Scientist: The target is a Clp protease N-terminal domain-containing protein from Actinocrinis sp., possibly just one domain of it.

Its sequence is: MSASEEARTLRHDYLGTEHFLLALIRDDQSTAGRMLNALGIAPATVRRDIEQAVPAGNVAETSGHLPFAPAAKQVLELTLREAARLNSPYIGSGHVLLGLVREGHGPGARVLSALGVDLARARNAERLVREGDGGQPQA

The starting binder is a nanobody: QVQLQESGGGLVQAGGSLRLSCAASGSSFSFGQMGWYRQAPGKQRELVAVIFFDLGVGADSVKGRFTISRDNAKNTVYLQMDSLRPEDTAVYYCNANEDKFNDASYWGQGTQVTVSS

The two are predicted to dock like this:
């Protein structure tokens, strides 16, 4: 699910860390969704906390790609670093969630921190989801 | 049916440059993530660079030497490779994902890059 859709729904003219997190909670079967489940975090709780922390905007309509807020840019850089740390053959939703937690300062990270998620717990959740899949590296 | 086609590979001397291209066809939808991976003989495929819409990020191994970019009108991603080294020798694969953070992706067939010392 697109972070751009979440931003437009909130009538924002930017892509922030809150929109990444909102996009991640929409698919409970993704790696990130299963990590959040392992951490005991309900999607509805996350959405409520984001909407309380980040008010809806009043931007009417935007076309094309929305610019990234600075914290969102850092999340994407850290997403790549988490994928590299894990020797992952791809970048997936779990790496985005780790990047969010690692970034630490944007609204997405702040909501996760308030719900008790730190980087050690998030990395452990990723490991448990990956090991629970029994997966092998793709060829 | 989405197809990714890489081009621009070849033989180049160390210190040289190449520009890889990857054109996506068979779909009108926009990809939120496109990227380049490489696989050297006997090695596992590794991430080289990814572009999220208009934000490119490169792996530490190619930092400062490779630049990823895209042309949305042509549905094409590029990898500008400068200051090439023999260890950059590999098959380079294009990858694309829809504008969502999930594990599904499309792969090209690969283009060979060979850097002679």

Numbering runs sequentially along each chain, with no antibody scheme. Where is the site?

Colleague: It spans target helices bearing Phe20, Leu24, Leu76 and Leu80, and loops around His65, Phe68 and Ile91. All structures and outcomes here are computed, not measured.

Scientist: Take the starting binder as the working design. Is its CDR2 variant Asp54Gly a better binder?

Colleague: No, it is predicted to be poorer. Asp54 hydrogen-bonds to target His65, which glycine has no side chain to reach. The binder's Tyr37 also loses contact with target Tyr90.

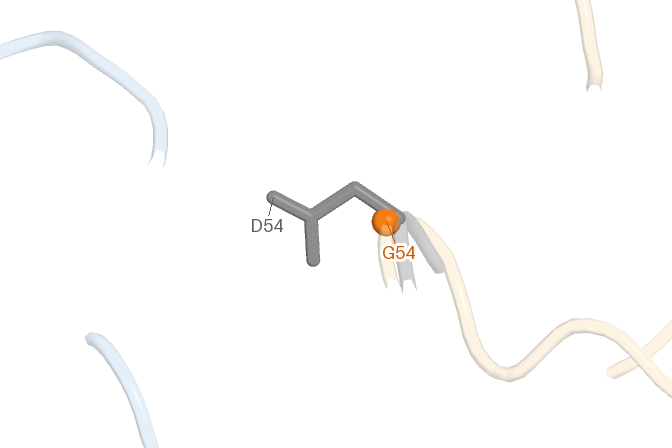
Asp54Gly, with the old binder laid onto the new pose; close-ups show old side chains gray, new ones orange and target residues blue, though none of the target is near enough here. Each close-up shows one of several predicted models, with close polar atoms joined by dashes; the discussion ignores those that don't recur across predictions.

Scientist: Is Val57Leu, also in CDR2, favourable or unfavourable?

Colleague: Favourable, as modelled. Valine lies against target Glu77 and Leu80, while leucine meets Leu76 and Glu77. Its extra length probably reaches the helix's hydrophobic face better. Leu57 joins the working design.

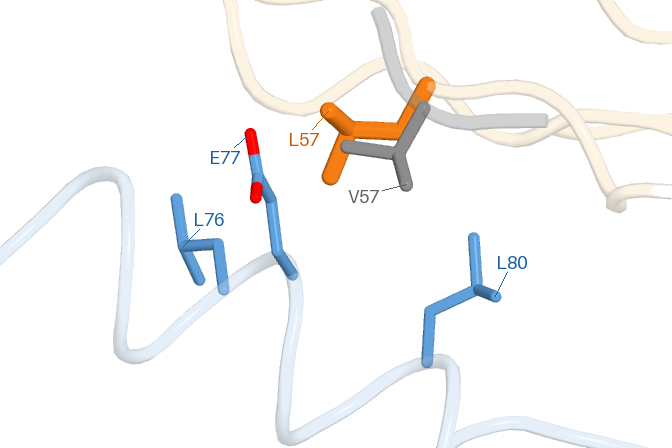
Val57Leu beside target Leu76, Glu77 and Leu80.

Scientist: Does Asp54Glu improve binding?

Colleague: No, the prediction is roughly neutral. Asp54 now only grazes target His65 and Phe68. Glutamate keeps the charge and rests against His65, without evident benefit, so Asp54 stays.

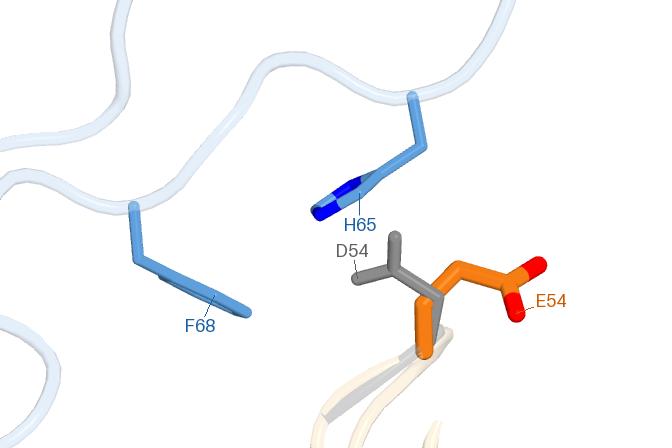
Asp54Glu near target His65 and Phe68.

Scientist: Is binding better after Phe53Leu, next door?

Colleague: Not better; it is predicted to be unchanged. Phenylalanine contacts target Met1 and His65, and leucine contacts Phe68 instead. The ring seems dispensable, but the mutation is not kept.

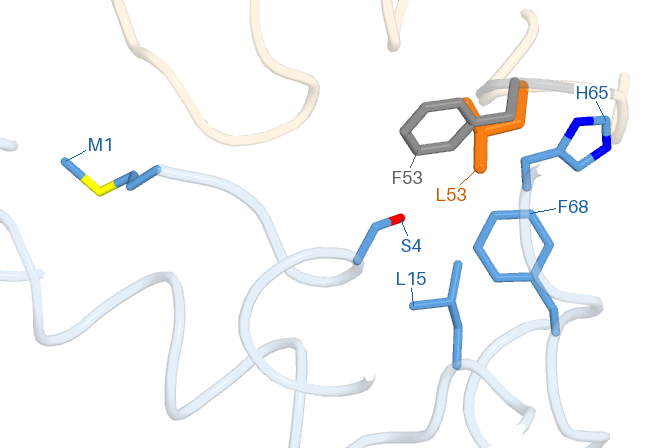
Phe53Leu among target Met1, His65 and Phe68.

Scientist: Does the CDR2 variant Leu55Lys beat the working design?

Colleague: No, it is expected to bind more poorly. Leucine nestles against target Phe68, Lys73 and Leu76. Lysine keeps Lys73 and forms a salt bridge with Glu77, but gives up both hydrophobic partners. Apparently neither that bridge nor the contacts gained elsewhere repay the loss.

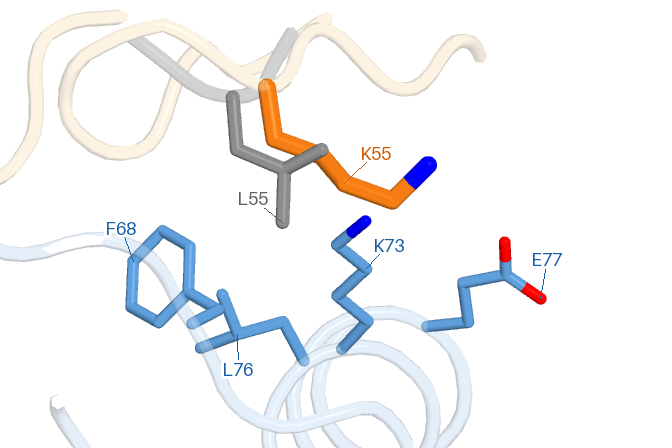
Leu55Lys with target Phe68, Lys73, Leu76 and Glu77.

Scientist: Are Phe53Tyr and Leu57Ala together favourable?

Colleague: Unfavourable, by prediction. Tyr53 trades target Met1 and His65 for Leu15 and Phe68. Ala57 loses Leu76 and Glu77 and only brushes Leu80. Shortening residue 57 is a plausible cause, though this variant cannot separate the mutations.

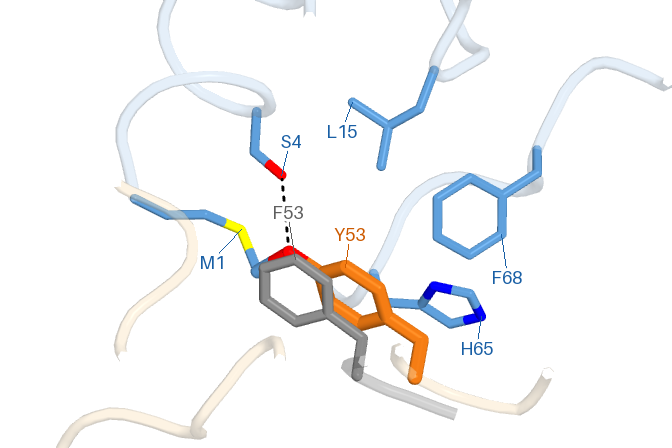
Phe53Tyr near target Met1, Leu15, His65 and Phe68.

Scientist: Does Leu55Ile improve binding?

Colleague: No, it makes predicted binding far worse. Isoleucine retains target Phe68 but loses Lys73 and Leu76. It is as hydrophobic as leucine but branches nearer the backbone, so shape probably matters here.

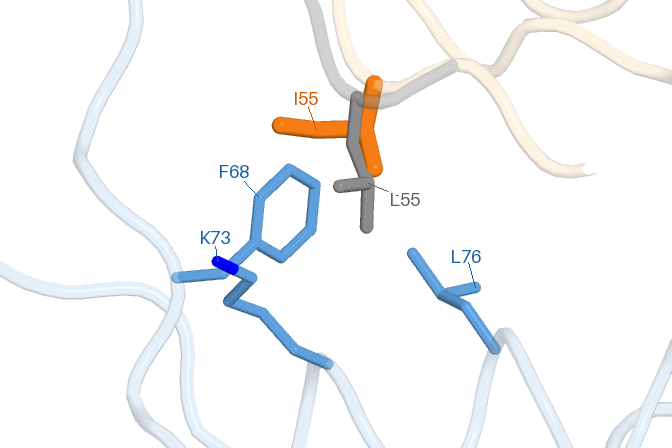
Leu55Ile beside target Phe68, Lys73 and Leu76.

Scientist: Is binding better after Phe53Ile, or not?

Colleague: Not better; it is unchanged in the model. Isoleucine keeps target His65 and exchanges Met1 for Phe68, while binder Gln33 gains a hydrogen bond to the backbone of target Ile91. The position looks tolerant, and Phe53 stays.

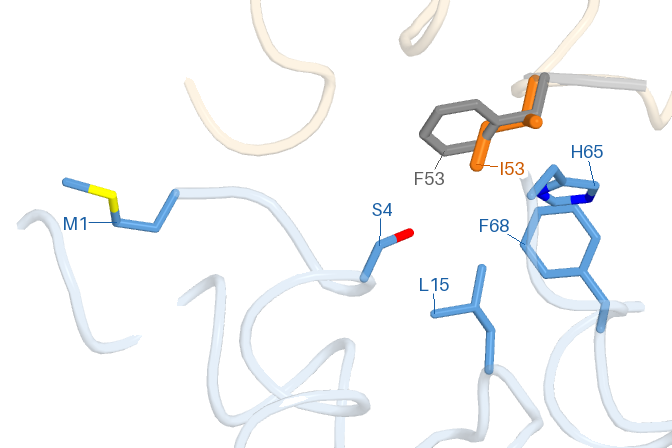
Phe53Ile among target Met1, His65 and Phe68.

Scientist: Is the Asp54Leu version a better binder?

Colleague: No, a poorer one is predicted. Aspartate's light touch on target His65 and Phe68 gives way to no lasting contact. That small loss hardly explains the result, but with glutamate tolerated and glycine not, the position seems to prefer an acidic or polar group.

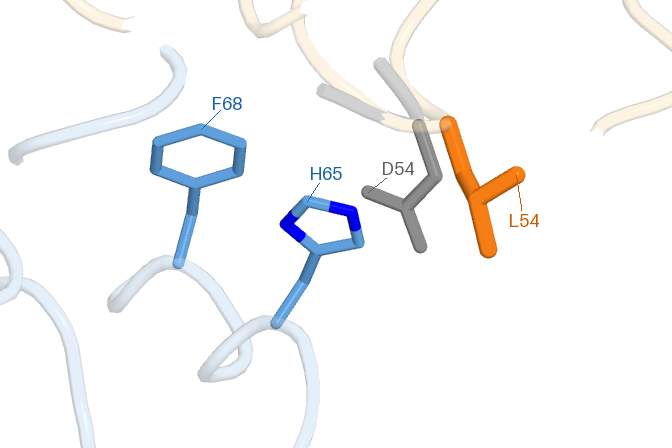
Asp54Leu near target His65 and Phe68.

Scientist: Is Phe52Ile, in CDR2, favourable or unfavourable?

Colleague: The prediction is unfavourable. Phenylalanine spans target Leu76 and Ile91, whereas isoleucine reaches only Leu76. The broad ring is probably needed to cover this hydrophobic surface.

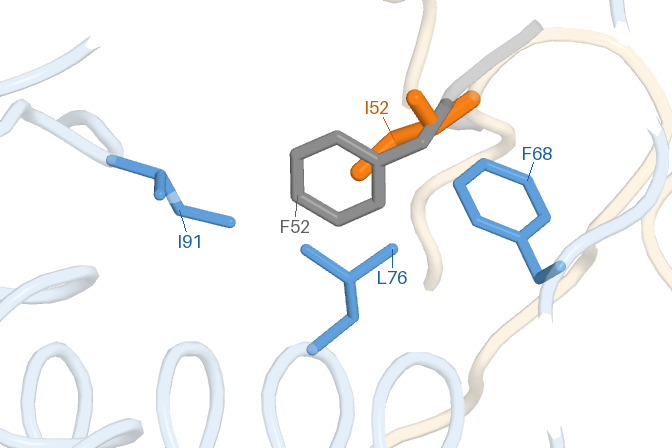
Phe52Ile with target Phe68, Leu76 and Ile91.

Scientist: Does Asp99Gly, in CDR3, improve binding?

Colleague: No, it is modelled as roughly neutral. Aspartate hydrogen-bonds to the backbone of target Met1, and glycine makes no stable contact. A bond to a potentially mobile chain end may be worth little. Asp99 stays.

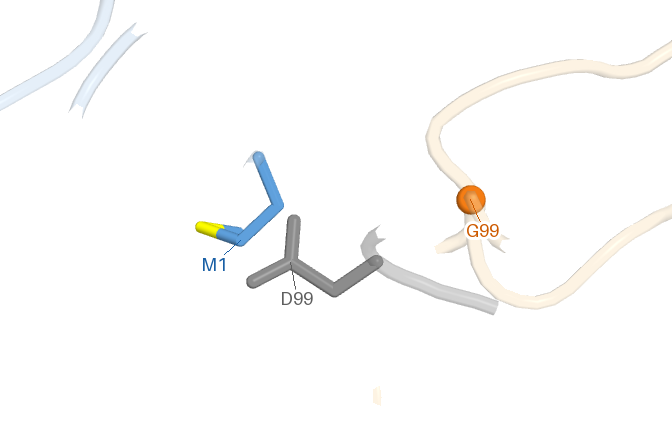
Asp99Gly beside target Met1.

Scientist: Is binding better after Asn102Ser, further along CDR3?

Colleague: Not better; the prediction is unchanged. Asparagine only skims target Gly92 and Ser93, so little is lost when serine falls out of contact. Asn102 stays.

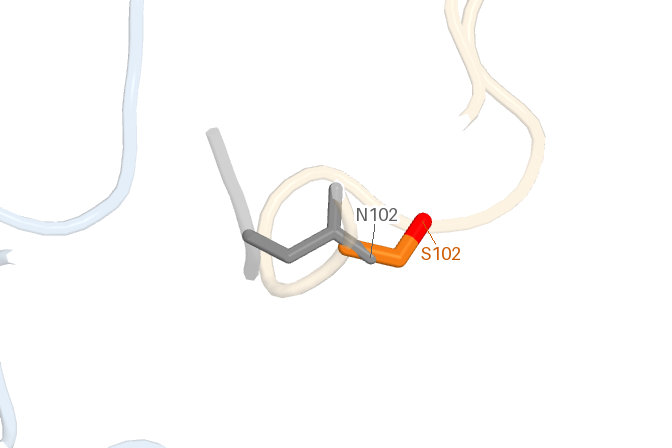
Asn102Ser, with no target residue near enough to draw.

Scientist: Is a variant with Val50Ile in CDR2 and Phe101Val in CDR3 a better binder?

Colleague: No, it is predicted to be far poorer. Phe101 sits among target Phe20, Leu24, Ser93 and Val96, and valine holds none of them. Ile50 keeps target Ile91 and adds Leu80, while binder Phe52 loses Ile91. Emptying the patch under Phe101 is the likelier cause, but neither mutation is tested alone.

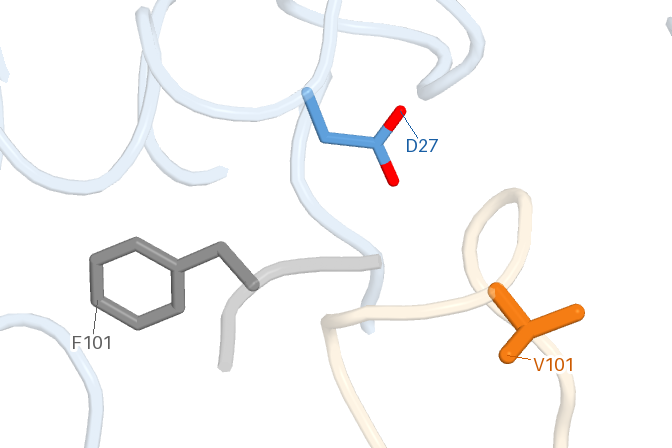
Phe101Val near target Asp27, with the old binder laid onto the new pose.

Scientist: Is Val50Ala favourable or unfavourable?

Colleague: Neither; it looks neutral in the model. Valine presses on target Ile91, while alanine only grazes Ile91 and Leu80. Binder Phe101 also picks up target Gly92. Position 50 seems to need little bulk, though Val50 stays.

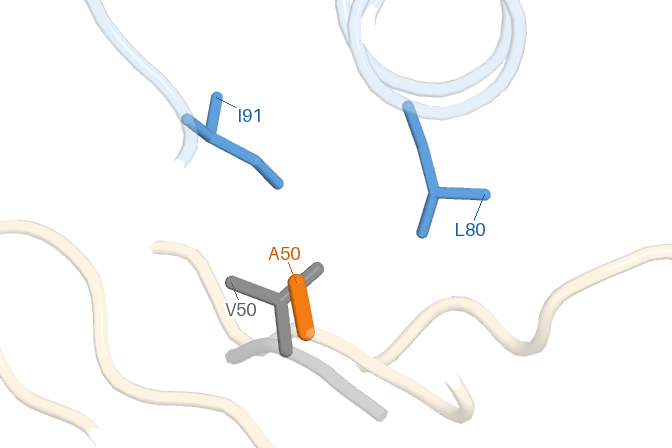
Val50Ala beside target Leu80 and Ile91.

Scientist: Do Phe52Thr and the CDR3 mutation Asp103Thr together improve binding?

Colleague: No, they make predicted binding far worse. Phe52 covers target Leu76 and Ile91, and Asp103 hydrogen-bonds to target Thr31 and the backbones of Thr31 and Ser93. The variant has no reliable modelled pose, so its contacts are unknown. Losing the ring, the carboxylate or both could be responsible.

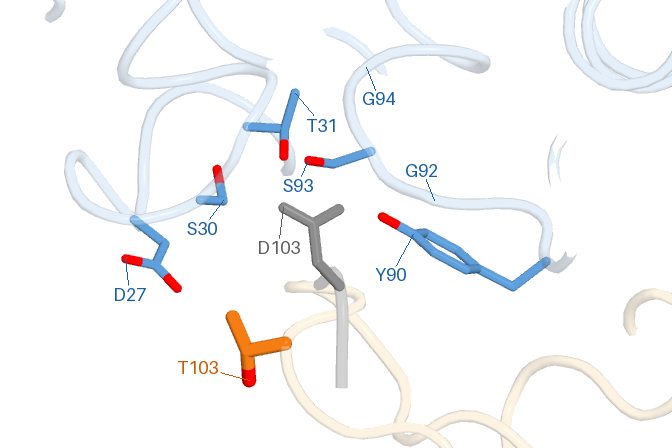
Asp103Thr near target Thr31 and Ser93, with the variant laid onto the earlier design's pose.

Scientist: Is binding better after Asn102Arg, or not?

Colleague: Not better; it is computed to be unchanged. Where asparagine skims target Gly92 and Ser93, arginine forms a salt bridge with Asp27 and touches Ser30. Water competes for exposed charges, which may cancel the gain. Asn102 stays.

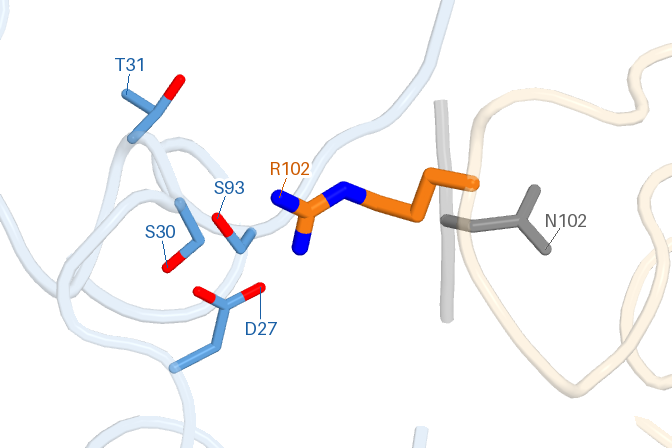
Asn102Arg near target Asp27, Ser30 and Ser93, with the old binder laid onto the new pose.

Scientist: Does the CDR3 variant Lys100Thr beat the working design?

Colleague: Yes, it is the better binder by prediction. Lysine hardly reaches target Met1 and Ser2. Threonine lies against Gly92, and its backbone hydrogen-bonds to that of Ser93. Binder Gln33 and Asp99 gain hydrogen bonds to the target's Ile91 backbone and Ser2, respectively. The compact side chain may let the loop settle closer. Thr100 is carried forward.

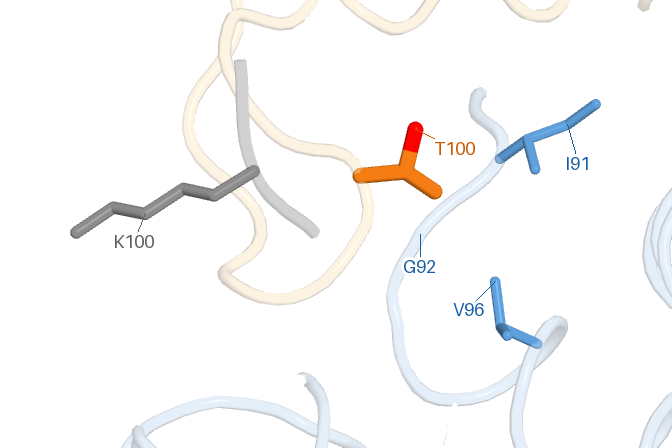
Lys100Thr near target Ile91, Gly92 and Val96, with the old binder laid onto the new pose.

Scientist: Are Phe53Asn and the CDR3 mutation Asn97Lys together favourable or unfavourable?

Colleague: Favourable, as predicted. Phe53 by now contacts only target His65, while Asn53 meets Met1, His65 and Phe68. Lys97 turns asparagine's faint contact with target Ile91 into a hydrogen bond to its backbone. Framework Gln44 and Arg45 gain bonds to the backbones of target Asn87 and Pro89, although the backbone bonds involving binder Gln33 and Thr100 disappear. Neither mutation can be credited alone, and both are kept.

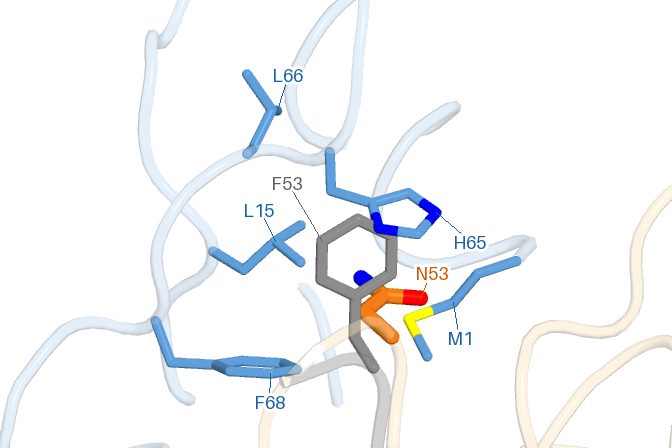
Phe53Asn among target Met1, His65 and Phe68.

Scientist: Which design is best overall?

Colleague: That variant, carrying Phe53Asn, Val57Leu, Asn97Lys and Lys100Thr. It is predicted to bind far better than the start, with a confidently modelled interface.

Its sequence is: QVQLQESGGGLVQAGGSLRLSCAASGSSFSFGQMGWYRQAPGKQRELVAVIFNDLGLGADSVKGRFTISRDNAKNTVYLQMDSLRPEDTAVYYCNAKEDTFNDASYWGQGTQVTVSS

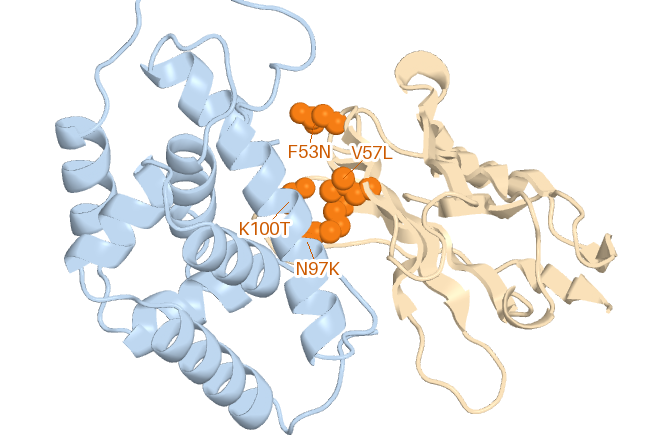
The final complex, with the target pale blue, the binder pale orange and side chains that differ from the start as orange spheres.

Scientist: What does this target want from a binder?

Colleague: The predictions favour well-fitted hydrophobic side chains in CDR2: phenylalanine at 52 and leucines at 55 and 57, together covering target Phe68, Leu76 and Leu80. They prefer an acidic residue at 54, beside target His65.

In CDR3 they favour threonine over lysine at 100, and Lys97 in combination with Asn53. Phe101 on the target's Phe20, Leu24 and Val96 patch and Asp103 bonding to Thr31 and Ser93 look worth keeping, though each is changed only alongside another mutation. The framework adds contacts along the target's Asn87 to Ile91 loop and a salt bridge from Asp60 to target Arg81.

Binder positions 50, 53, 99 and 102 look more forgiving. The predictions argue against isoleucine at 52 or 55, glycine or leucine at 54, and trading the hydrophobic fit at 55 for a salt bridge.